User: Which surface of the target does this 70-residue minibinder cover? The target is a bacterial mobilisation domain-containing protein from Mangrovactinospora gilvigrisea.

Target: MPTTEPRKTVRSVRFTADEYADIRRAAAERHLTPASFIASAALSAARPDVPAHRLDVRDRLDELHAVRVQLSRVGTNLNQIAKILNAGAQPAQADLDNVLAAVRHAVARTDEAAEDLHHDR

Starting binder: SDDDDEEARELLARFGRRVAEQARRRGASDETVDEVQAIFDDGLRRRPGANDSSLIKAAAEAWNKVAPYF

Structure prediction before any mutation:
């Protein structure tokens, strides 16, 4: 299961006919629906990690989402254990085993993604 | 065991490299990326069996430096 929530929030936005025609054209060029293109463009502008001028979003967003989920799970586990250690306590062995298992899974998945990017880039 | 400790250290080093690479792709500066890699490299030089808590704390610190990019 992904660690991020599905998109559940809906908002209405108004466009002129000419504005929407431009949006439809740009979305079609990228093999996206207009709704997906609008969401991707807005998120790109709102997030400092995605340049606003690069909106090739189909493959890049899928890749970034999958990698984000994998690495964030490990990061969360590491932070939980670090809090226990910083409080002067000892984490349970099962918690330590869980973080290593999460690291192993994340490395295996990101190695596959890195190989794909290596060939294309 | 000692073999498991070596595997854990190698896996955490690879995790650090992946985190740094992805942070760079997401807009982190070269300076931030180098700092994260240095934290993981420093932890790997320490005796892993004697101070696993030190490595885990360093890994958590490095993750938190780049987590806003994710």
């Amino acid at each position: 299961m992904p660690t991020t929530e599905p998109r559940k929030t809906v908002r209405s936005v108004r466009f002129t006919a000419d504005e929407y025609a431009d949006i439809r054209r740009a979305a079609a060029e990228r093999h996206l629906t207009p709704a997906s293109f609008i969401a991707s463009a807005a998120l790109s502008a709102a997030r400092p990690d995605v340049p606003a001028h690069r909106l090739d979003v189909r493959d890049r967003l899928d890749e970034l989402h999958a990698v984000r989920v994998q690495l964030s799970r490990v990061g969360t586990n590491l932070n939980q254990i670090a809090k226990i250690l910083n409080a002067g306590a000892q984490p349970a062995q099962a918690d330590l085993d869980n973080v290593l298992a999460a690291v192993r899974h994340a490395v295996a998945r990101t190695d596959e993604a890195a190989e794909d990017l290596h060939h294309d880039r | 065991s000692d073999d498991d400790d070596e595997e854990a250290r190698e896996l955490l080093a690879r995790f650090g490299r992946r985190v740094a690479e992805q942070a760079r792709r997401r807009g982190a500066s070269d300076e931030t990326v180098d700092e994260v890699q240095a934290i993981f490299d420093d932890g790997l030089r320490r005796r892993p069996g004697a101070n696993d808590s030190s490595l885990i704390k360093a890994a958590a610190e490095a993750w938190n430096k780049v987590a806003p990019y994710f």

Advisor: It covers a largely hydrophobic, helical face that includes target Leu71, Leu78, Leu85, Leu100 and Val107, with polar residues such as Arg68, Asn79 and Asp111 alongside. The binder meets it with helices 1 and 3 and its terminal residue. All structures and outcomes here are computed, and none is measured.

User: If Arg18Trp+Ala59Val were made, would you call the result a stronger or weaker binder?

Advisor: Weaker, by prediction. In binder helix 1, Arg18 hydrogen-bonds to target Thr110 and forms a salt bridge with Asp111, while Ala59 in helix 3 rests on target Leu78. The mutant cannot be placed reliably, and this step cannot separate the two mutations.

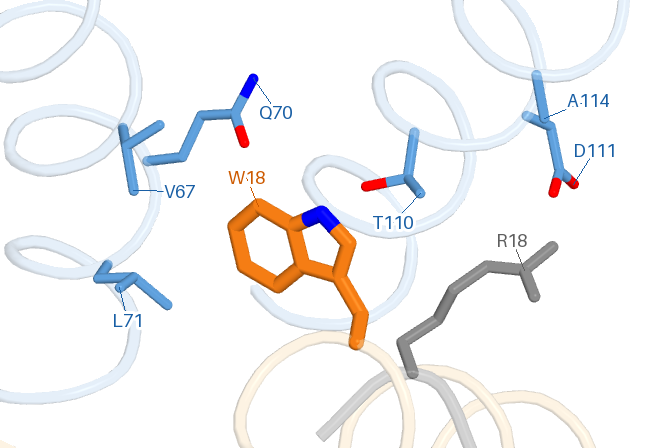
Arg18Trp is shown with the old side chain gray, the new one orange and target residues, including Thr110 and Asp111, blue. Throughout, dashed lines are the polar contacts of just the one model drawn; a bond that most other predictions lack is treated as absent in the text.

User: Identify the impact of Arg18Trp alone on binding strength.

Advisor: Predicted binding strength decreases, again without a dependable bound structure. Tryptophan is bulky and uncharged, so it probably suits the polar spot at target Thr110 and Asp111 less well. The starting design remains the parent, the best so far against which each step is judged.

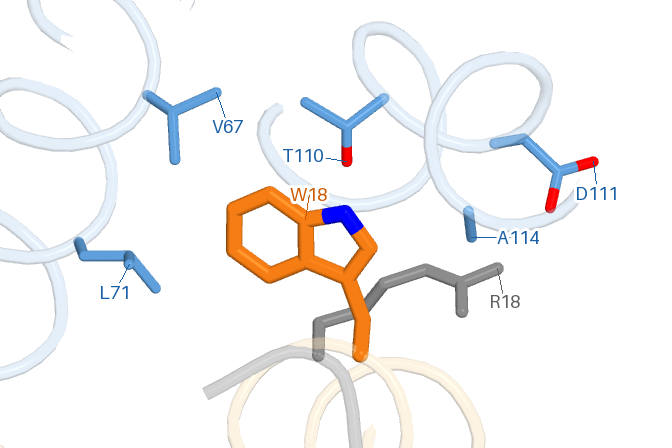
Arg18Trp is shown with target Leu71, Thr110 and Asp111.

User: Estimate whether Ser53Pro+Ser54Tyr improves, impairs, or maintains binding.

Advisor: It likely improves predicted binding, and this becomes the parent. Binder Pro53 lies against target Leu85 as the serine does, and position 54 has no consistent target contact either way. Proline may steady the start of helix 3 while offering a nonpolar surface, but neither mutation can be credited alone.

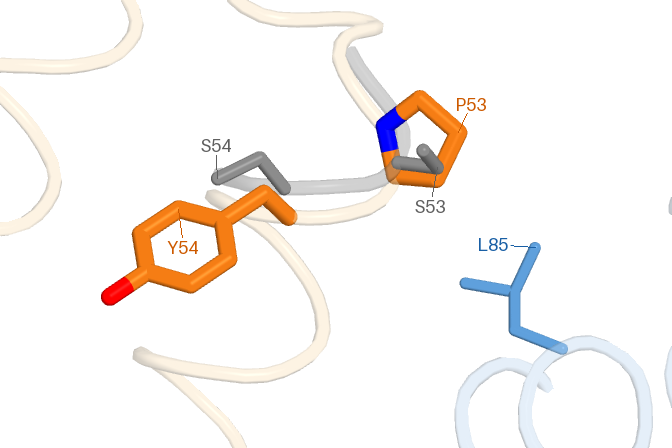
Ser53Pro+Ser54Tyr is shown with target Leu85.

User: Is Lys57Leu+Phe70Leu an upgrade?

Advisor: No, a large predicted downgrade. In the parent, Lys57 of helix 3 leans on target Leu85 and hydrogen-bonds to Asn86. The binder's terminal Phe70 touches target Arg68 and Leu71, with a backbone hydrogen bond to Arg68. Leucine supplies neither lysine's amine nor an aromatic ring, but without a trustworthy model of the complex, the cause stays open.

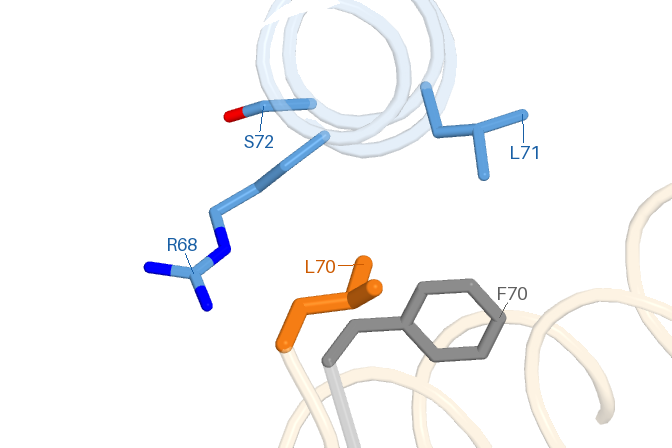
Phe70Leu is shown with target Arg68, Leu71 and Ser72.

User: Hypothetically, would Glu21Arg make binding worse or better?

Advisor: Neither, as modelled, so the parent stays. Glu21 in binder helix 1 has no lasting target partner, whereas arginine forms a salt bridge with target Asp116. Exposed ion pairs compete with water, which may be why this one adds so little.

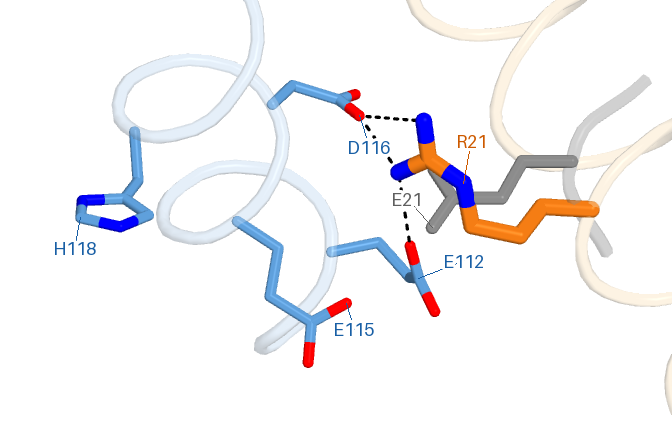
Glu21Arg is shown with target Glu112, Glu115 and Asp116.

User: If Phe70Val were made, would the binder be stronger or weaker?

Advisor: Much weaker on this parent, the prediction says. Valine is shorter than the phenylalanine that spans target Arg68 and Leu71, but the mutant's placement is too uncertain to show which contacts survive.

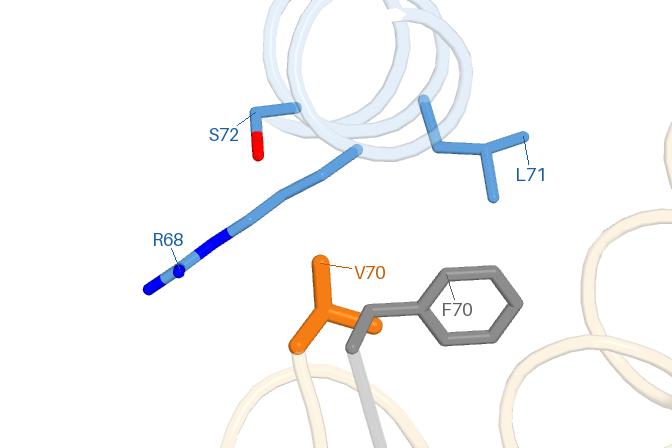
Phe70Val is shown with target Arg68, Leu71 and Ser72.

User: Identify the impact of Gly43Ala on binding strength.

Advisor: Computed binding is essentially unaffected. Position 43, in binder helix 2, makes no regular contact with the target as either residue. Alanine generally favors a helix more than glycine does, but no benefit shows, and the mutation is not kept.

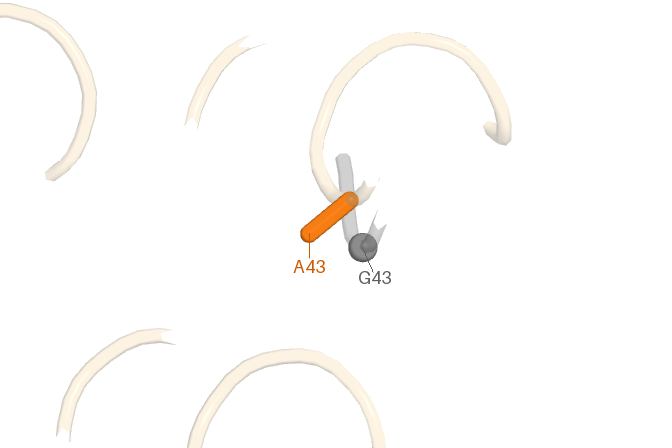
Gly43Ala is shown with no target residue near enough to draw.

User: Estimate whether Asn64His improves, impairs, or maintains binding.

Advisor: It is expected to impair binding. Asn64 in binder helix 3 hydrogen-bonds to target Asn79. Histidine can form hydrogen bonds too, but its larger ring may not fit the same geometry. That is an inference, since no reliable complex emerges.

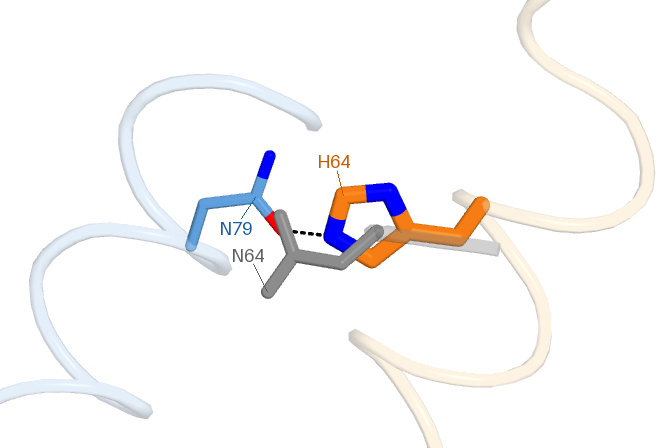
Asn64His is shown with target Asn79.

User: Is Ile56Val+Ala60Tyr an upgrade?

Advisor: No, a steep downgrade in the predictions, with no clear binding arrangement. Along binder helix 3, Ile56 meets target Ile81 and Ala60 meets target Leu78. Valine trims one hydrophobic side chain and tyrosine greatly enlarges the other, so lost packing, crowding or both could be responsible.

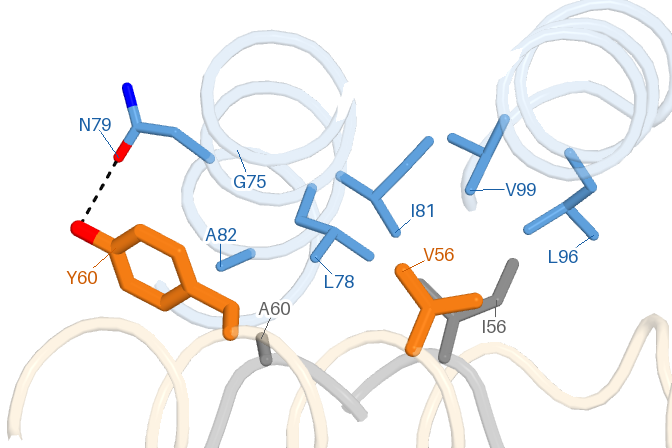
Ile56Val+Ala60Tyr is shown with target Leu78, Asn79, Ile81 and Ala82.

User: Would Ala60Asn make binding worse or better?

Advisor: Far worse, by prediction. The binder's alanine puts just a methyl group against target Leu78. The mutant cannot be positioned with confidence, but a snug, nonpolar site would account for both this result and the one involving tyrosine.

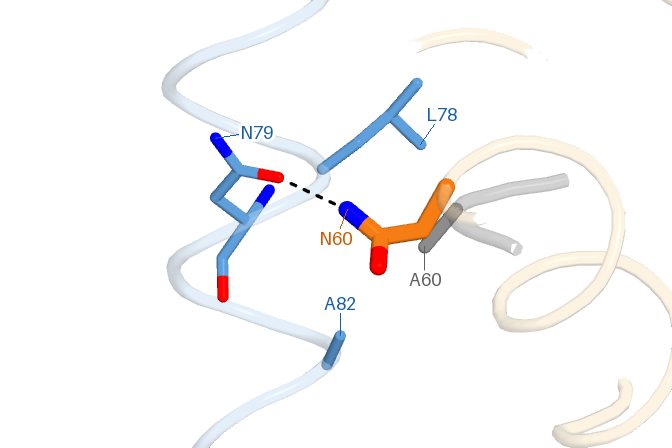
Ala60Asn is shown with target Leu78, Asn79 and Ala82.

User: With Glu21Arg+Phe70Leu, would you call the binder stronger or weaker?

Advisor: Weaker, as computed. Binder Arg21 now pairs with target Glu112, while binder Leu70 still touches target Arg68 but loses the backbone hydrogen bond and the contact with target Leu71. Since Glu21Arg alone is about neutral, Phe70Leu is the likelier cause on this parent.

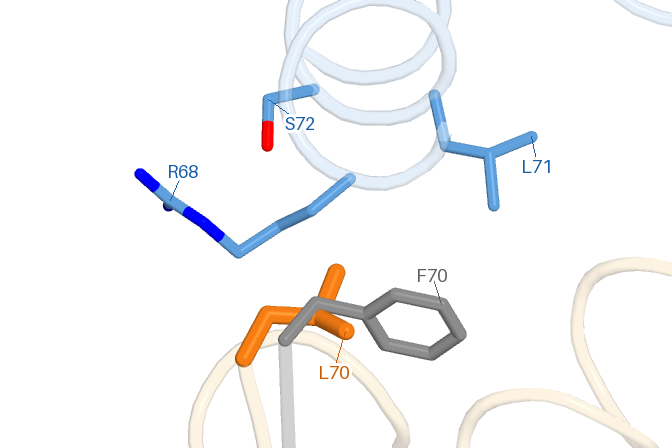
Phe70Leu is shown with target Arg68, Leu71 and Ser72.

User: What is the impact of Pro53Thr on binding strength?

Advisor: Modelled binding strength decreases. Both binder residues sit against target Leu85, so the contacts do not explain it. Proline's rigidity may serve this end of helix 3 better than serine or threonine does.

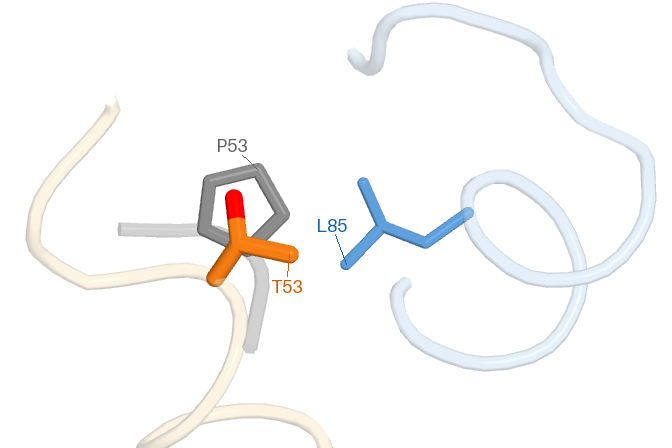
Pro53Thr is shown with target Leu85.

User: Estimate whether Asp52Thr improves, impairs, or maintains binding.

Advisor: It is predicted to improve binding, and it joins Ser53Pro+Ser54Tyr in the parent. Asp52 in binder helix 3 has no stable target contact, and threonine only grazes target Leu100. Nearby, binder Pro53 gains contact with target Leu96 and binder Ile56 with target Leu78, while binder Lys57 slips off target Leu85. Removing a charge beside this hydrophobic patch may let the helix settle more favorably.

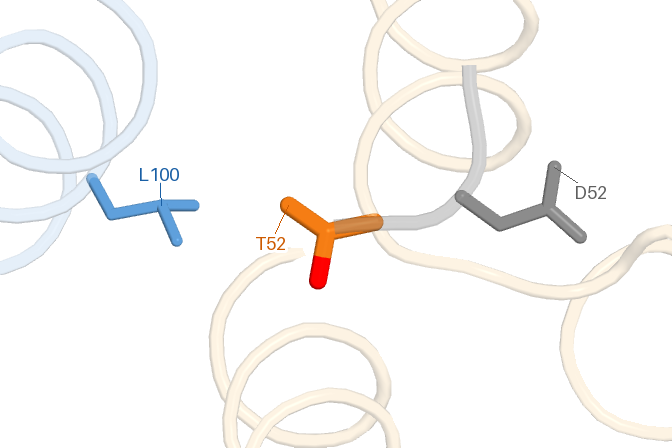
Asp52Thr is shown with target Leu100.

User: Is Gln22Glu an upgrade?

Advisor: No, more of a predicted sidegrade, and it is not kept. Gln22 in binder helix 1 touches target Val67 and Leu71, whereas glutamate keeps only Leu71. Binder Arg26 also loses its hydrogen bond to the backbone of target Leu64. New packing of binder Thr52 on target Leu100 and binder Lys57 on target Leu85 may offset those losses.

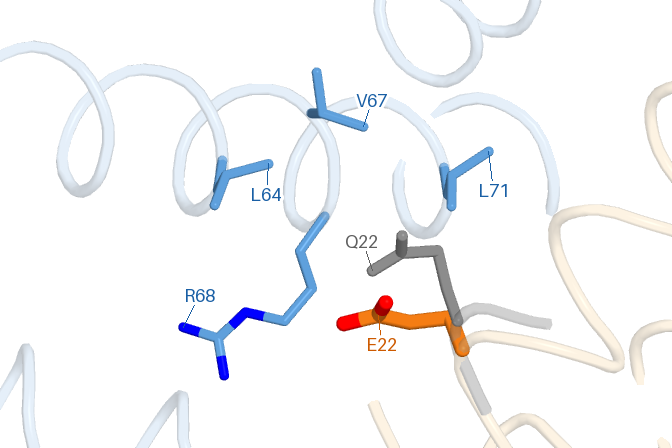
Gln22Glu is shown with target Leu64, Val67, Arg68 and Leu71.

User: Hypothetically, would Leu12Met+Arg14Tyr make binding worse or better?

Advisor: Much worse, as modelled. In binder helix 1, Leu12 contacts target Leu100 and Val103, but methionine retains only Val103. Binder Tyr14 keeps arginine's contact with target Val107, yet trades the salt bridge to Asp111 for packing and a hydrogen bond. Either loss could matter, and closer contact between binder Thr52 and target Leu100 does not compensate.

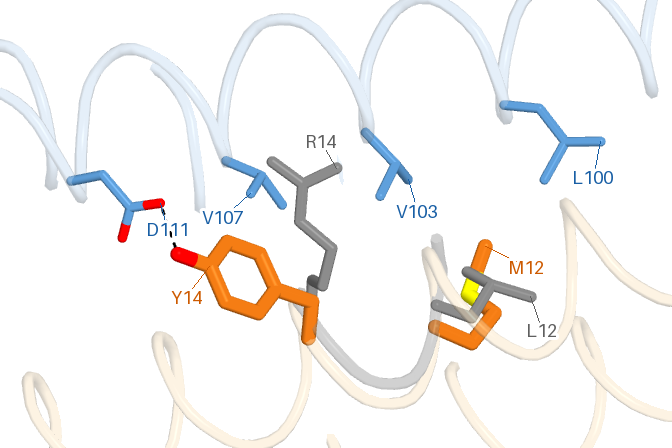
Leu12Met+Arg14Tyr is shown with target Leu100, Val103, Val107 and Asp111.

User: If Phe70Val were made on the current parent, would the result be stronger or weaker?

Advisor: Far stronger, by prediction, and it is kept. Binder Val70 stays against target Arg68, giving up the backbone hydrogen bond and the contact with target Leu71. In binder helix 1, Gln22 takes over from Arg26 in hydrogen-bonding to the backbone of target Leu64, Arg26 now rests on that leucine, and Arg25 forms a salt bridge with target Glu63. Binder Leu12 loses target Val103.

The smaller residue may let helix 1 shift toward target Glu63 and Leu64. Yet the same mutation fares far worse without Asp52Thr, the only difference between the two parents, and the contacts do not explain that reversal.

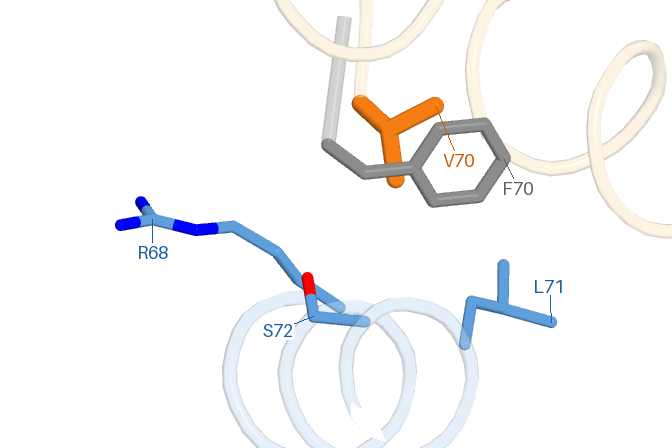
Phe70Val is shown with target Arg68, Leu71 and Ser72.

User: Which design is best overall, and what does this target want from a binder?

Advisor: The best carries Asp52Thr+Ser53Pro+Ser54Tyr+Phe70Val. It ranks far above the start in predicted binding, with a confidently modelled interface.

Best design: SDDDDEEARELLARFGRRVAEQARRRGASDETVDEVQAIFDDGLRRRPGANTPYLIKAAAEAWNKVAPYV

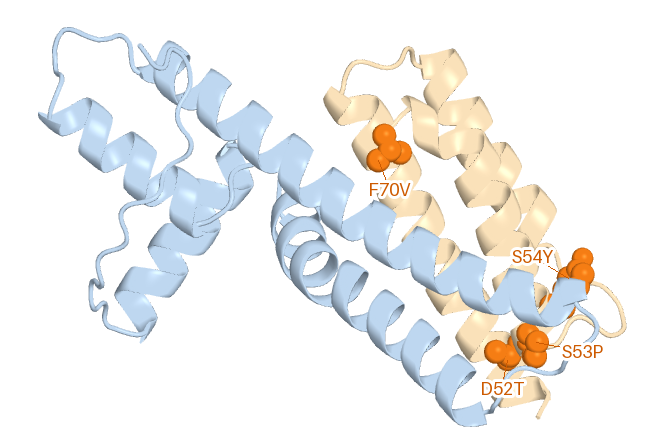
The whole final complex shows the target in pale blue, the binder in pale orange and the side chains that differ from the start as orange spheres.

The predictions favor a nonpolar core, with binder Leu11, Phe15, Ile56 and Trp63 covering the target face that includes Leu71, Leu78 and Leu100, and a small alanine at binder position 60. Around it, they favor arginines at binder positions 14 and 18 near target Thr110 and Asp111, and hydrogen bonds from binder Lys57 and Asn64 to target Asn86 and Asn79, respectively. Early in binder helix 3, they prefer uncharged Thr52 and rigid Pro53.

They disfavor tryptophan at binder position 18, histidine at 64 and larger polar residues at 60, and show little preference among the residues tried at 21 and 43. Valine at 70 is favored only alongside Thr52, so a mutation's predicted effect needs checking again whenever the parent changes.